An arginine on one helix of the target, beside a leucine and near an exposed strand edge, is the landmark of this binding site. The target is an actinomycete protein containing a CdiA C-terminal tRNA nuclease domain, and the binder is a 65-residue miniprotein. All structures and binding effects here, however plausible, are computed rather than measured.

Target sequence: MIGEGFSASERAAAETLAGQGRNVVLRAADPAAGRTSDLLLDGIAYDVYSPTTGNVARIVSAIAAKGSQVRGGGVVLDLSKSPLTTADVGNLLARVRGVTDQISDIIILGG

Starting binder: SRRARRRKRQAEKEFAAFVSYVLERSAIPGSASRKTMDPIARAFAEYQARLARIEREDGGEGEDQ

Structure prediction before any mutation:
Amino acid sequence: MIGEGFSASERAAAETLAGQGRNVVLRAADPAAGRTSDLLLDGIAYDVYSPTTGNVARIVSAIAAKGSQVRGGGVVLDLSKSPLTTADVGNLLARVRGVTDQISDIIILGG
Amino acid sequence: SRRARRRKRQAEKEFAAFVSYVLERSAIPGSASRKTMDPIARAFAEYQARLARIEREDGGEGEDQ
């Protein structure tokens, strides 16, 4: 249940990033403003995405879709449940850079 | 061909090593800021060009085994 406004993925990402010494705040959704929950990392808004697929194109498409919403924020990409290799991560980052300029940062966890 | 496959694997290993190097040197390890993504995108383009050359050389000399 999302009674507290945060998914397991969001909590796991926040815990990991806080463990790295970063300033992490989970920000609840604001349905009146049409904003879903997100994570503030050093004051910058990030959406958390935890794919299970190894398909780089699907991951890139999902990230690009978030770019239209975040407009200069970032994505925390948790790859702990995905079979991507390091070369796949490089491919993913290159493609994201080529398909959108609306995402300022991607933080990769678990890869 | 077997030679082409080996050349592609080597190119992939070199690209992966560069990706790891860049990500490790980011301000927060594993973070890919716009500044981090730019050199990775350039390296990926070079990697893709290498793959295309390998295919061209393989197709021009050999056929399916």

The binder's two helices lie against the target's helical surface, where D38 of the binder forms a salt bridge with that arginine, R97. Between them, a short binder strand pairs with the target's strand edge. Substitutions always refer to the binder, and each design is compared with the baseline, the best design so far.

What does G30Y/S31Y/R34Q do to the starting binder?

Result: Predicted affinity falls sharply, and no reliable pose emerges. In the baseline, G30 and R34 make backbone hydrogen bonds with target I108 and S104, while S31 hydrogen-bonds to target D105. Changing all three may disrupt the strand pairing.

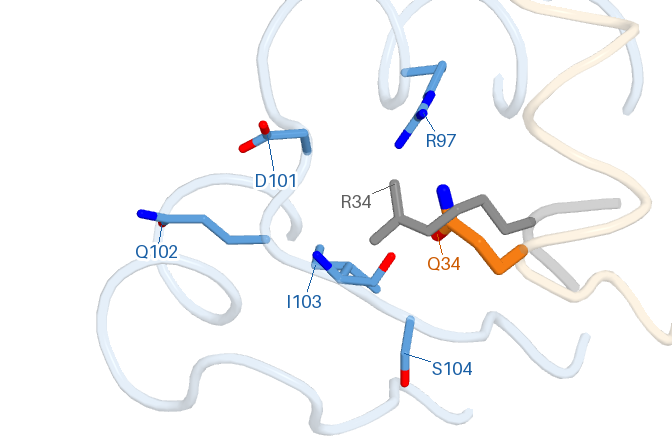
R34Q near target R97, D101 and S104, with the old side chain gray, the new one orange and target residues blue. In every panel, a dashed line is a polar contact in that particular model; some don't hold up in repeat predictions, and the text doesn't count them.

How does L23M/R34Y/A41E fare?

Result: The modelled interaction gets much weaker, with no dependable placement. L23 only grazes the target, but R34 lies against target D101 and A41 against target A94. Losing the arginine or forcing a charge into the alanine's place could each be costly.

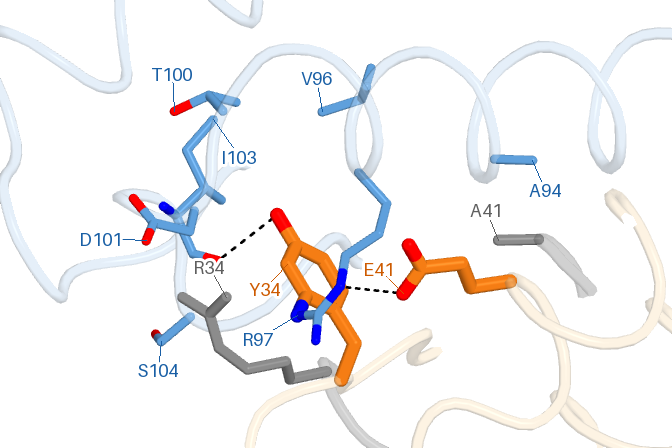
R34Y/A41E with target A94, R97 and D101.

What happens with E12R, in the first helix?

Result: Predicted affinity is essentially unchanged, so the baseline stays. The arginine still touches target A87 and adds a hydrogen bond to target T85 and a salt bridge with target D88. Elsewhere, binder R34 loses its backbone bond with target S104. Extra polar contacts need not yield a net gain, perhaps because they compete with water.

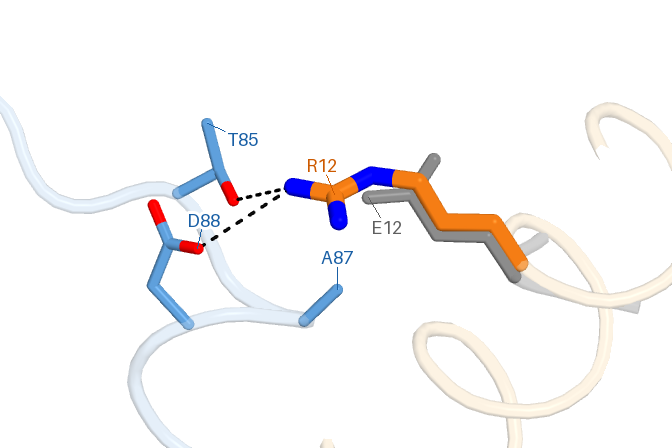
E12R with target T85, A87 and D88.

What about I28F, in the loop before the strand?

Result: The modelled interaction gets stronger, and F28 enters the baseline. Both side chains rest on target R22, but a flat aromatic ring probably suits the arginine better, offering a broad face and possible cation–π attraction. The gain comes although the backbone bond between binder R34 and target S104 drops out here too.

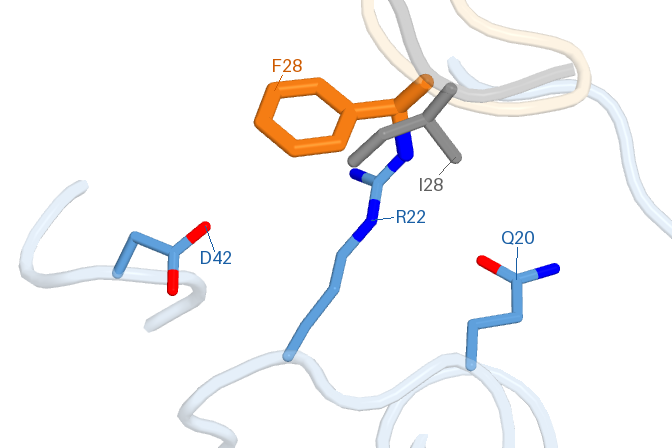
I28F with target Q20, R22 and D42.

What follows from A27P/F44N/G62P?

Result: Predicted affinity rises, and all three are carried forward. In the second helix, F44 lay against target N91 and A94. N44 keeps the alanine contact and hydrogen-bonds to the asparagine, a sensible polar match. Neither proline contacts the target steadily, but they may stiffen their loops, so the credit cannot be assigned.

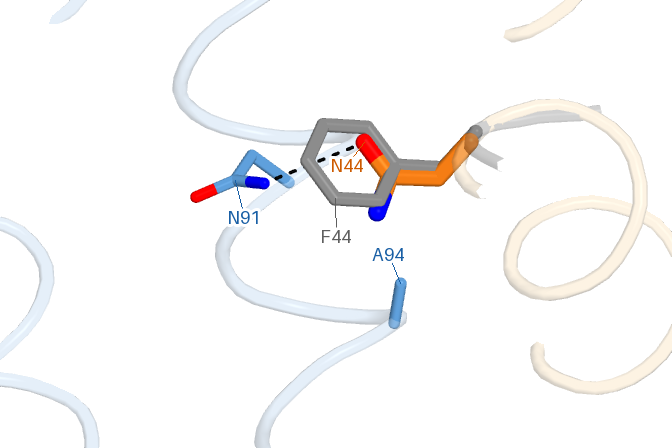
F44N with target N91 and A94.

How does the binder respond to A16Q/A32W?

Result: Predicted affinity drops steeply, and the pose becomes uncertain. A16 sits against target T86, while A32 touches target L93 and makes backbone hydrogen bonds to target D105 and I106. These alanines probably occupy spaces too tight for larger groups, though either substitution could be responsible.

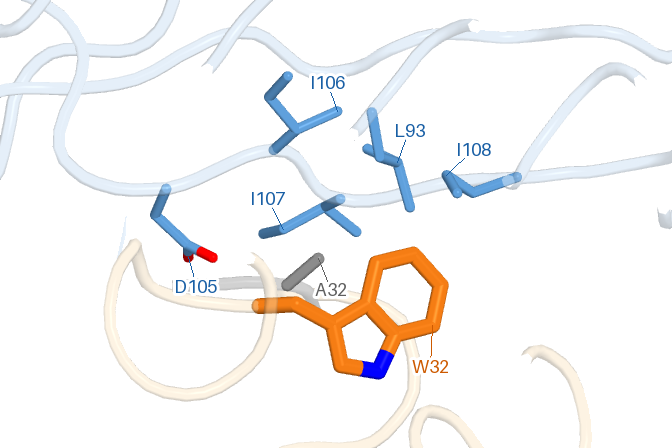
A32W laid onto the earlier design's pose, with target L93 and D105 to I108.

Where does S31Y/N44V/Q48T lead?

Result: The modelled interaction gets weaker. Y31 still hydrogen-bonds to target D105, but binder A32 and S33 lose their backbone bonds to it. V44 cannot hydrogen-bond to target N91, and T48 gives up a faint contact there. These losses seem to outweigh new packing by binder F28 on target I107.

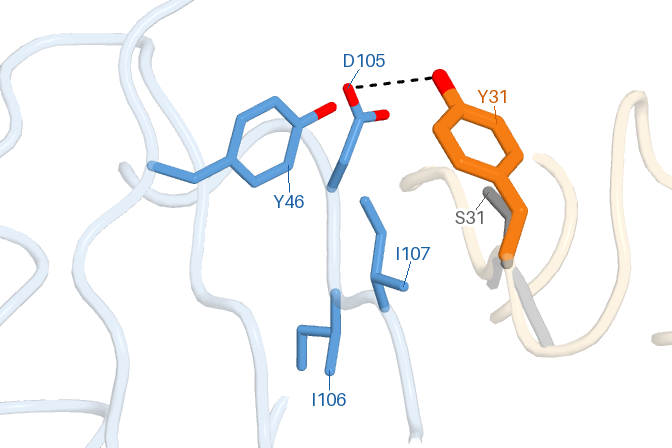
S31Y with target Y46, D105, I106 and I107.

What is the effect of M37L/A41I, both in the second helix?

Result: Predicted affinity falls. Leucine touches target L93 and R97 as methionine did, while isoleucine keeps target A94 and also reaches R97. The contacts do not explain the decline, though branched side chains may fit less comfortably here.

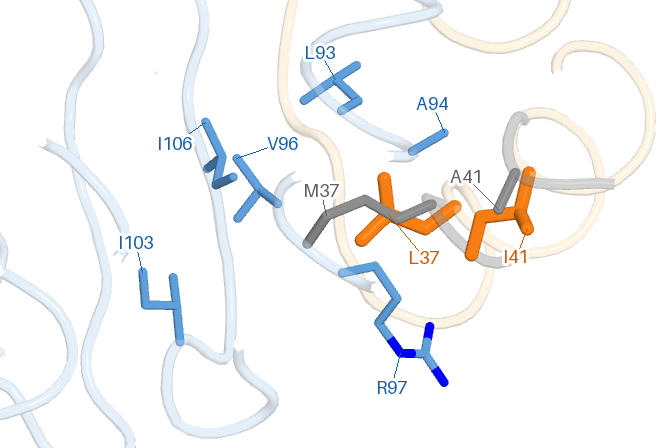
M37L/A41I with target L93, A94, R97 and I106.

How does E12N/F28E compare?

Result: The modelled interaction weakens, even though E28 forms a salt bridge with target R22. N12 only brushes target A87, binder P29 leaves target Q20, and binder R34 loses its hydrogen bond to the backbone of target D101. The ring may serve better than a charge, but the second substitution clouds the comparison.

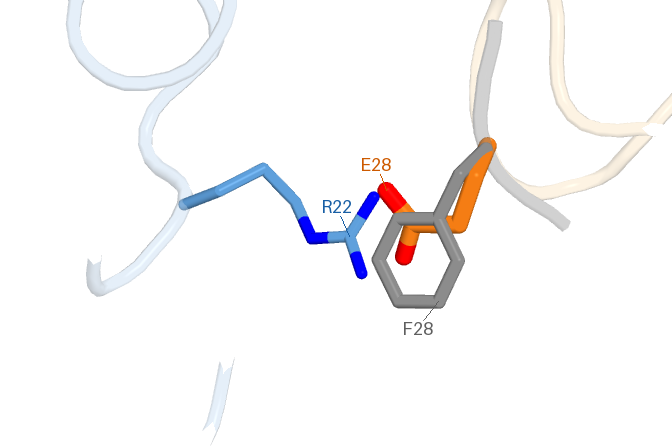
F28E with target R22.

What comes of A16R/S20Y, one helical turn apart?

Result: There is a large fall in predicted affinity, and no trustworthy pose. A16 rests on target T86 and S20 just reaches it. Two bulky replacements probably crowd the first helix away from the target.

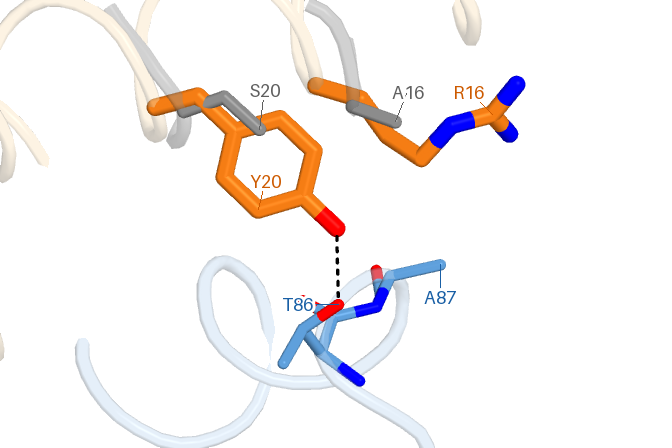
A16R/S20Y with target T86 and A87.

What does R25H do at the end of the first helix?

Result: The modelled interaction holds about level, and the baseline is kept. Neither side chain has a lasting contact with the target, which is consistent with so little change.

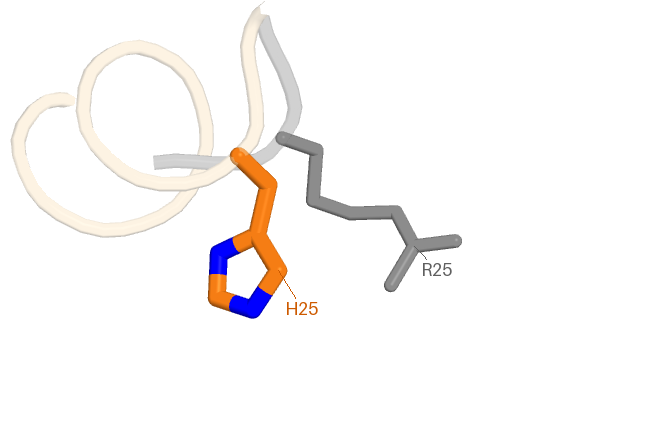
R25H, with no target residue close enough to draw.

What happens with E12D/R34T?

Result: Predicted affinity falls heavily, and the binder has no reliable placement. E12 touched target A87. In this baseline, R34 lies along target R97 and S104 and hydrogen-bonds to the backbones of target D101 and S104. Short, branched threonine probably cannot fill that role. Every design replacing R34 does badly, although none replaces it alone.

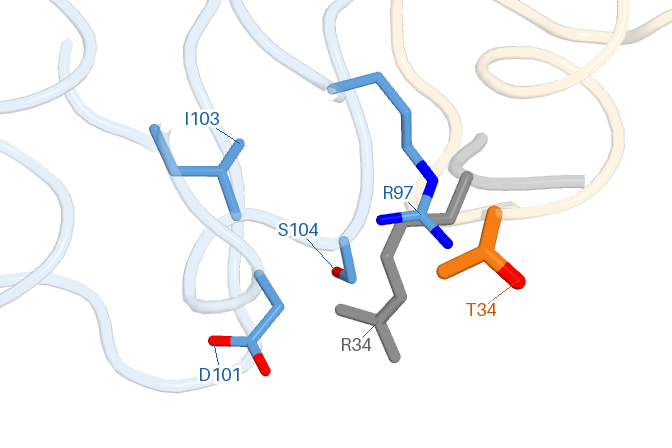
R34T laid onto the earlier design's pose, with target R97, D101, I103 and S104.

How does M37L/N44H perform?

Result: The modelled interaction gets weaker. L37 keeps target L93 and R97, and H44 keeps target A94 and the hydrogen bond to target N91, though binder P29 loses target Q20. M37L is shared with an earlier decline, suggesting, without proof, that flexible methionine fits better.

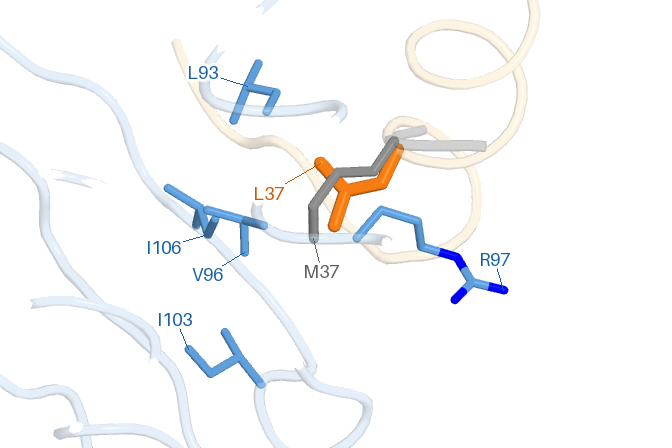
M37L with target L93, V96, R97 and I106.

What does S31V do to the strand?

Result: Predicted affinity goes down. Valine packs against target D105 and I107 but has no hydroxyl to bond with the aspartate. Binder A32 and S33 again lose their backbone bonds to it, and binder P29 leaves target Q20. Since the tyrosine design kept a hydrogen bond at 31 and also declined, serine's small size may matter alongside its polarity.

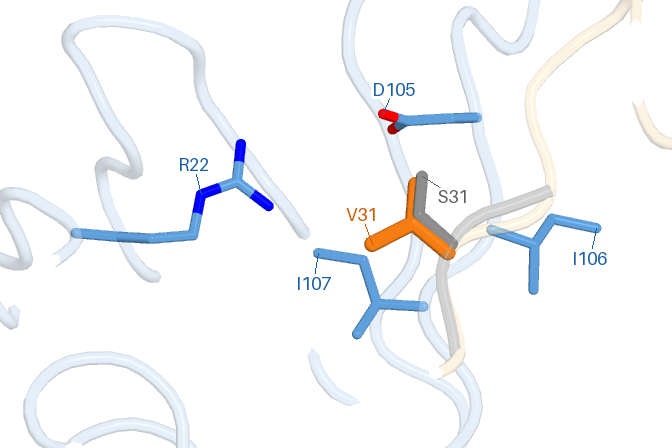
S31V with target R22, D105, I106 and I107.

What about L23W/S31I/I40Q?

Result: The modelled interaction becomes far weaker, with no convincing pose. Isoleucine removes the hydroxyl facing target D105, glutamine puts a polar group where I40 covered target G90 and L93, and tryptophan adds bulk near that leucine. Any of these could contribute.

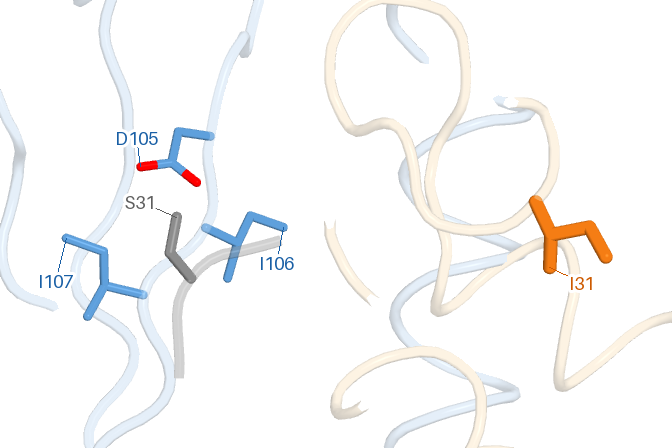
S31I laid onto the earlier design's pose, with target D105, I106 and I107.

How does R2M/P39A fare?

Result: Predicted affinity rises, and both join the baseline. Neither position contacts the target steadily. Elsewhere, binder D38 gains packing on target R97, while binder S33 loses its backbone bond to target D105. Replacing a proline may steady the second helix, but this is an inference, and R2M may also contribute.

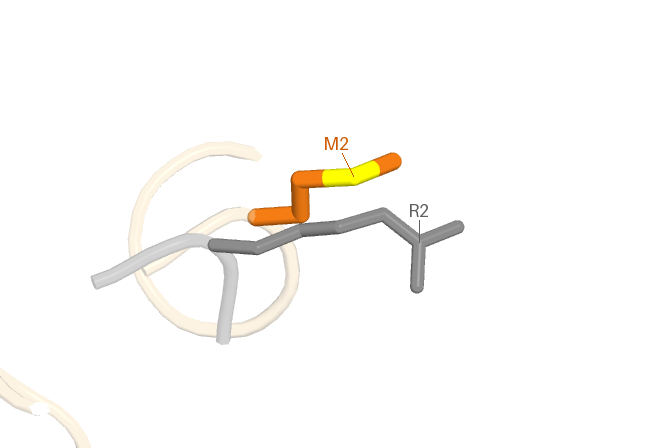
R2M, with no target residue near enough to show.

What is the effect of A41P?

Result: The modelled interaction gets much weaker. Proline still touches target A94, and binder A32 gains contact with target I106. However, binder R34, M37 and D38 lose their packing on target S104, I106 and R97, respectively. Proline lacks the backbone NH a helix needs, so it probably distorts this stretch.

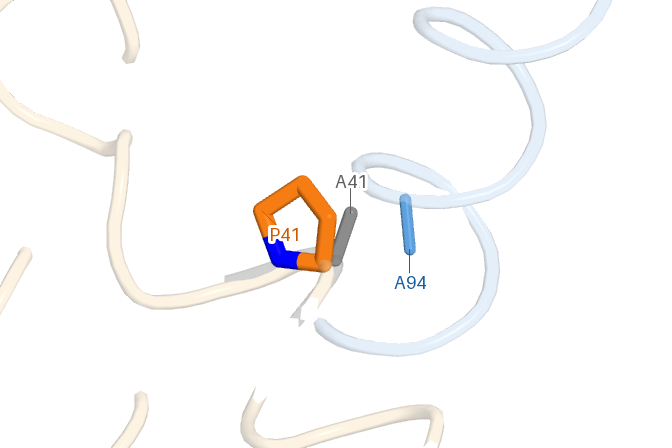
A41P with target A94.

What follows from F15Y/I40V?

Result: Predicted affinity falls. Y15 stays on target A87 and G90 and adds hydrogen bonds to target N91 and the backbone at G90 and N91. V40 still touches target G90 and L93. The contacts offer no clear cause, though valine may fill the space less well, or the hydroxyl may pay for shedding water.

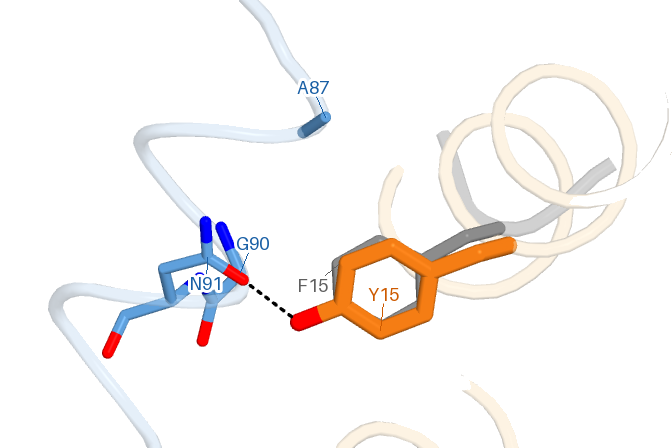
F15Y with target A87, G90 and N91.

The best design overall carries R2M/A27P/I28F/P39A/F44N/G62P. Its predicted affinity is far above that of the start, and its interface is modelled with confidence.

Final binder: SMRARRRKRQAEKEFAAFVSYVLERSPFPGSASRKTMDAIARANAEYQARLARIEREDGGEPEDQ

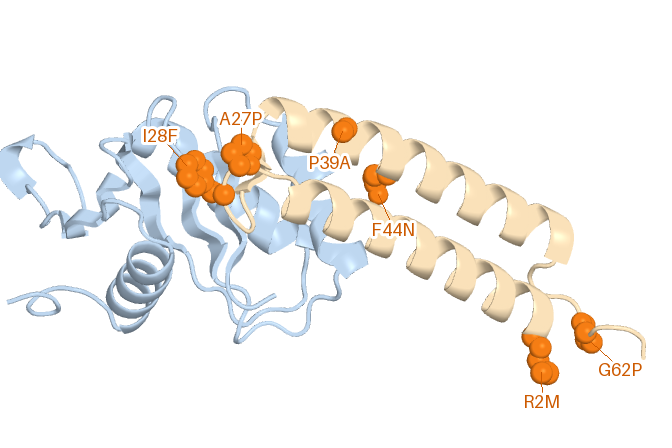
The final complex, with the target pale blue, the binder pale orange and side chains that differ from the start as orange spheres.

On the target's helical surface, the predictions favor nonpolar cover: binder F15, V19, M37 and I40 over target A87, G90 and L93, with small alanines at binder 16 and 41 facing target T86 and A94. Along the strand edge, they favor backbone pairing through binder G30, A32 and R34, with small, polar S31 bonding to target D105. Around target R97, the best design keeps binder D38 as a counter-charge and the long side chain of binder R34. Target R22 prefers phenylalanine to isoleucine at binder 28. Asparagine suits binder 44, although in the final model it retains only its contact with target A94.

Several of these preferences rest on combined substitutions and remain tentative. The predictions discourage bulk at binder 16, 31 and 32, proline within the second helix, and trading close packing for extra hydrogen bonds or salt bridges.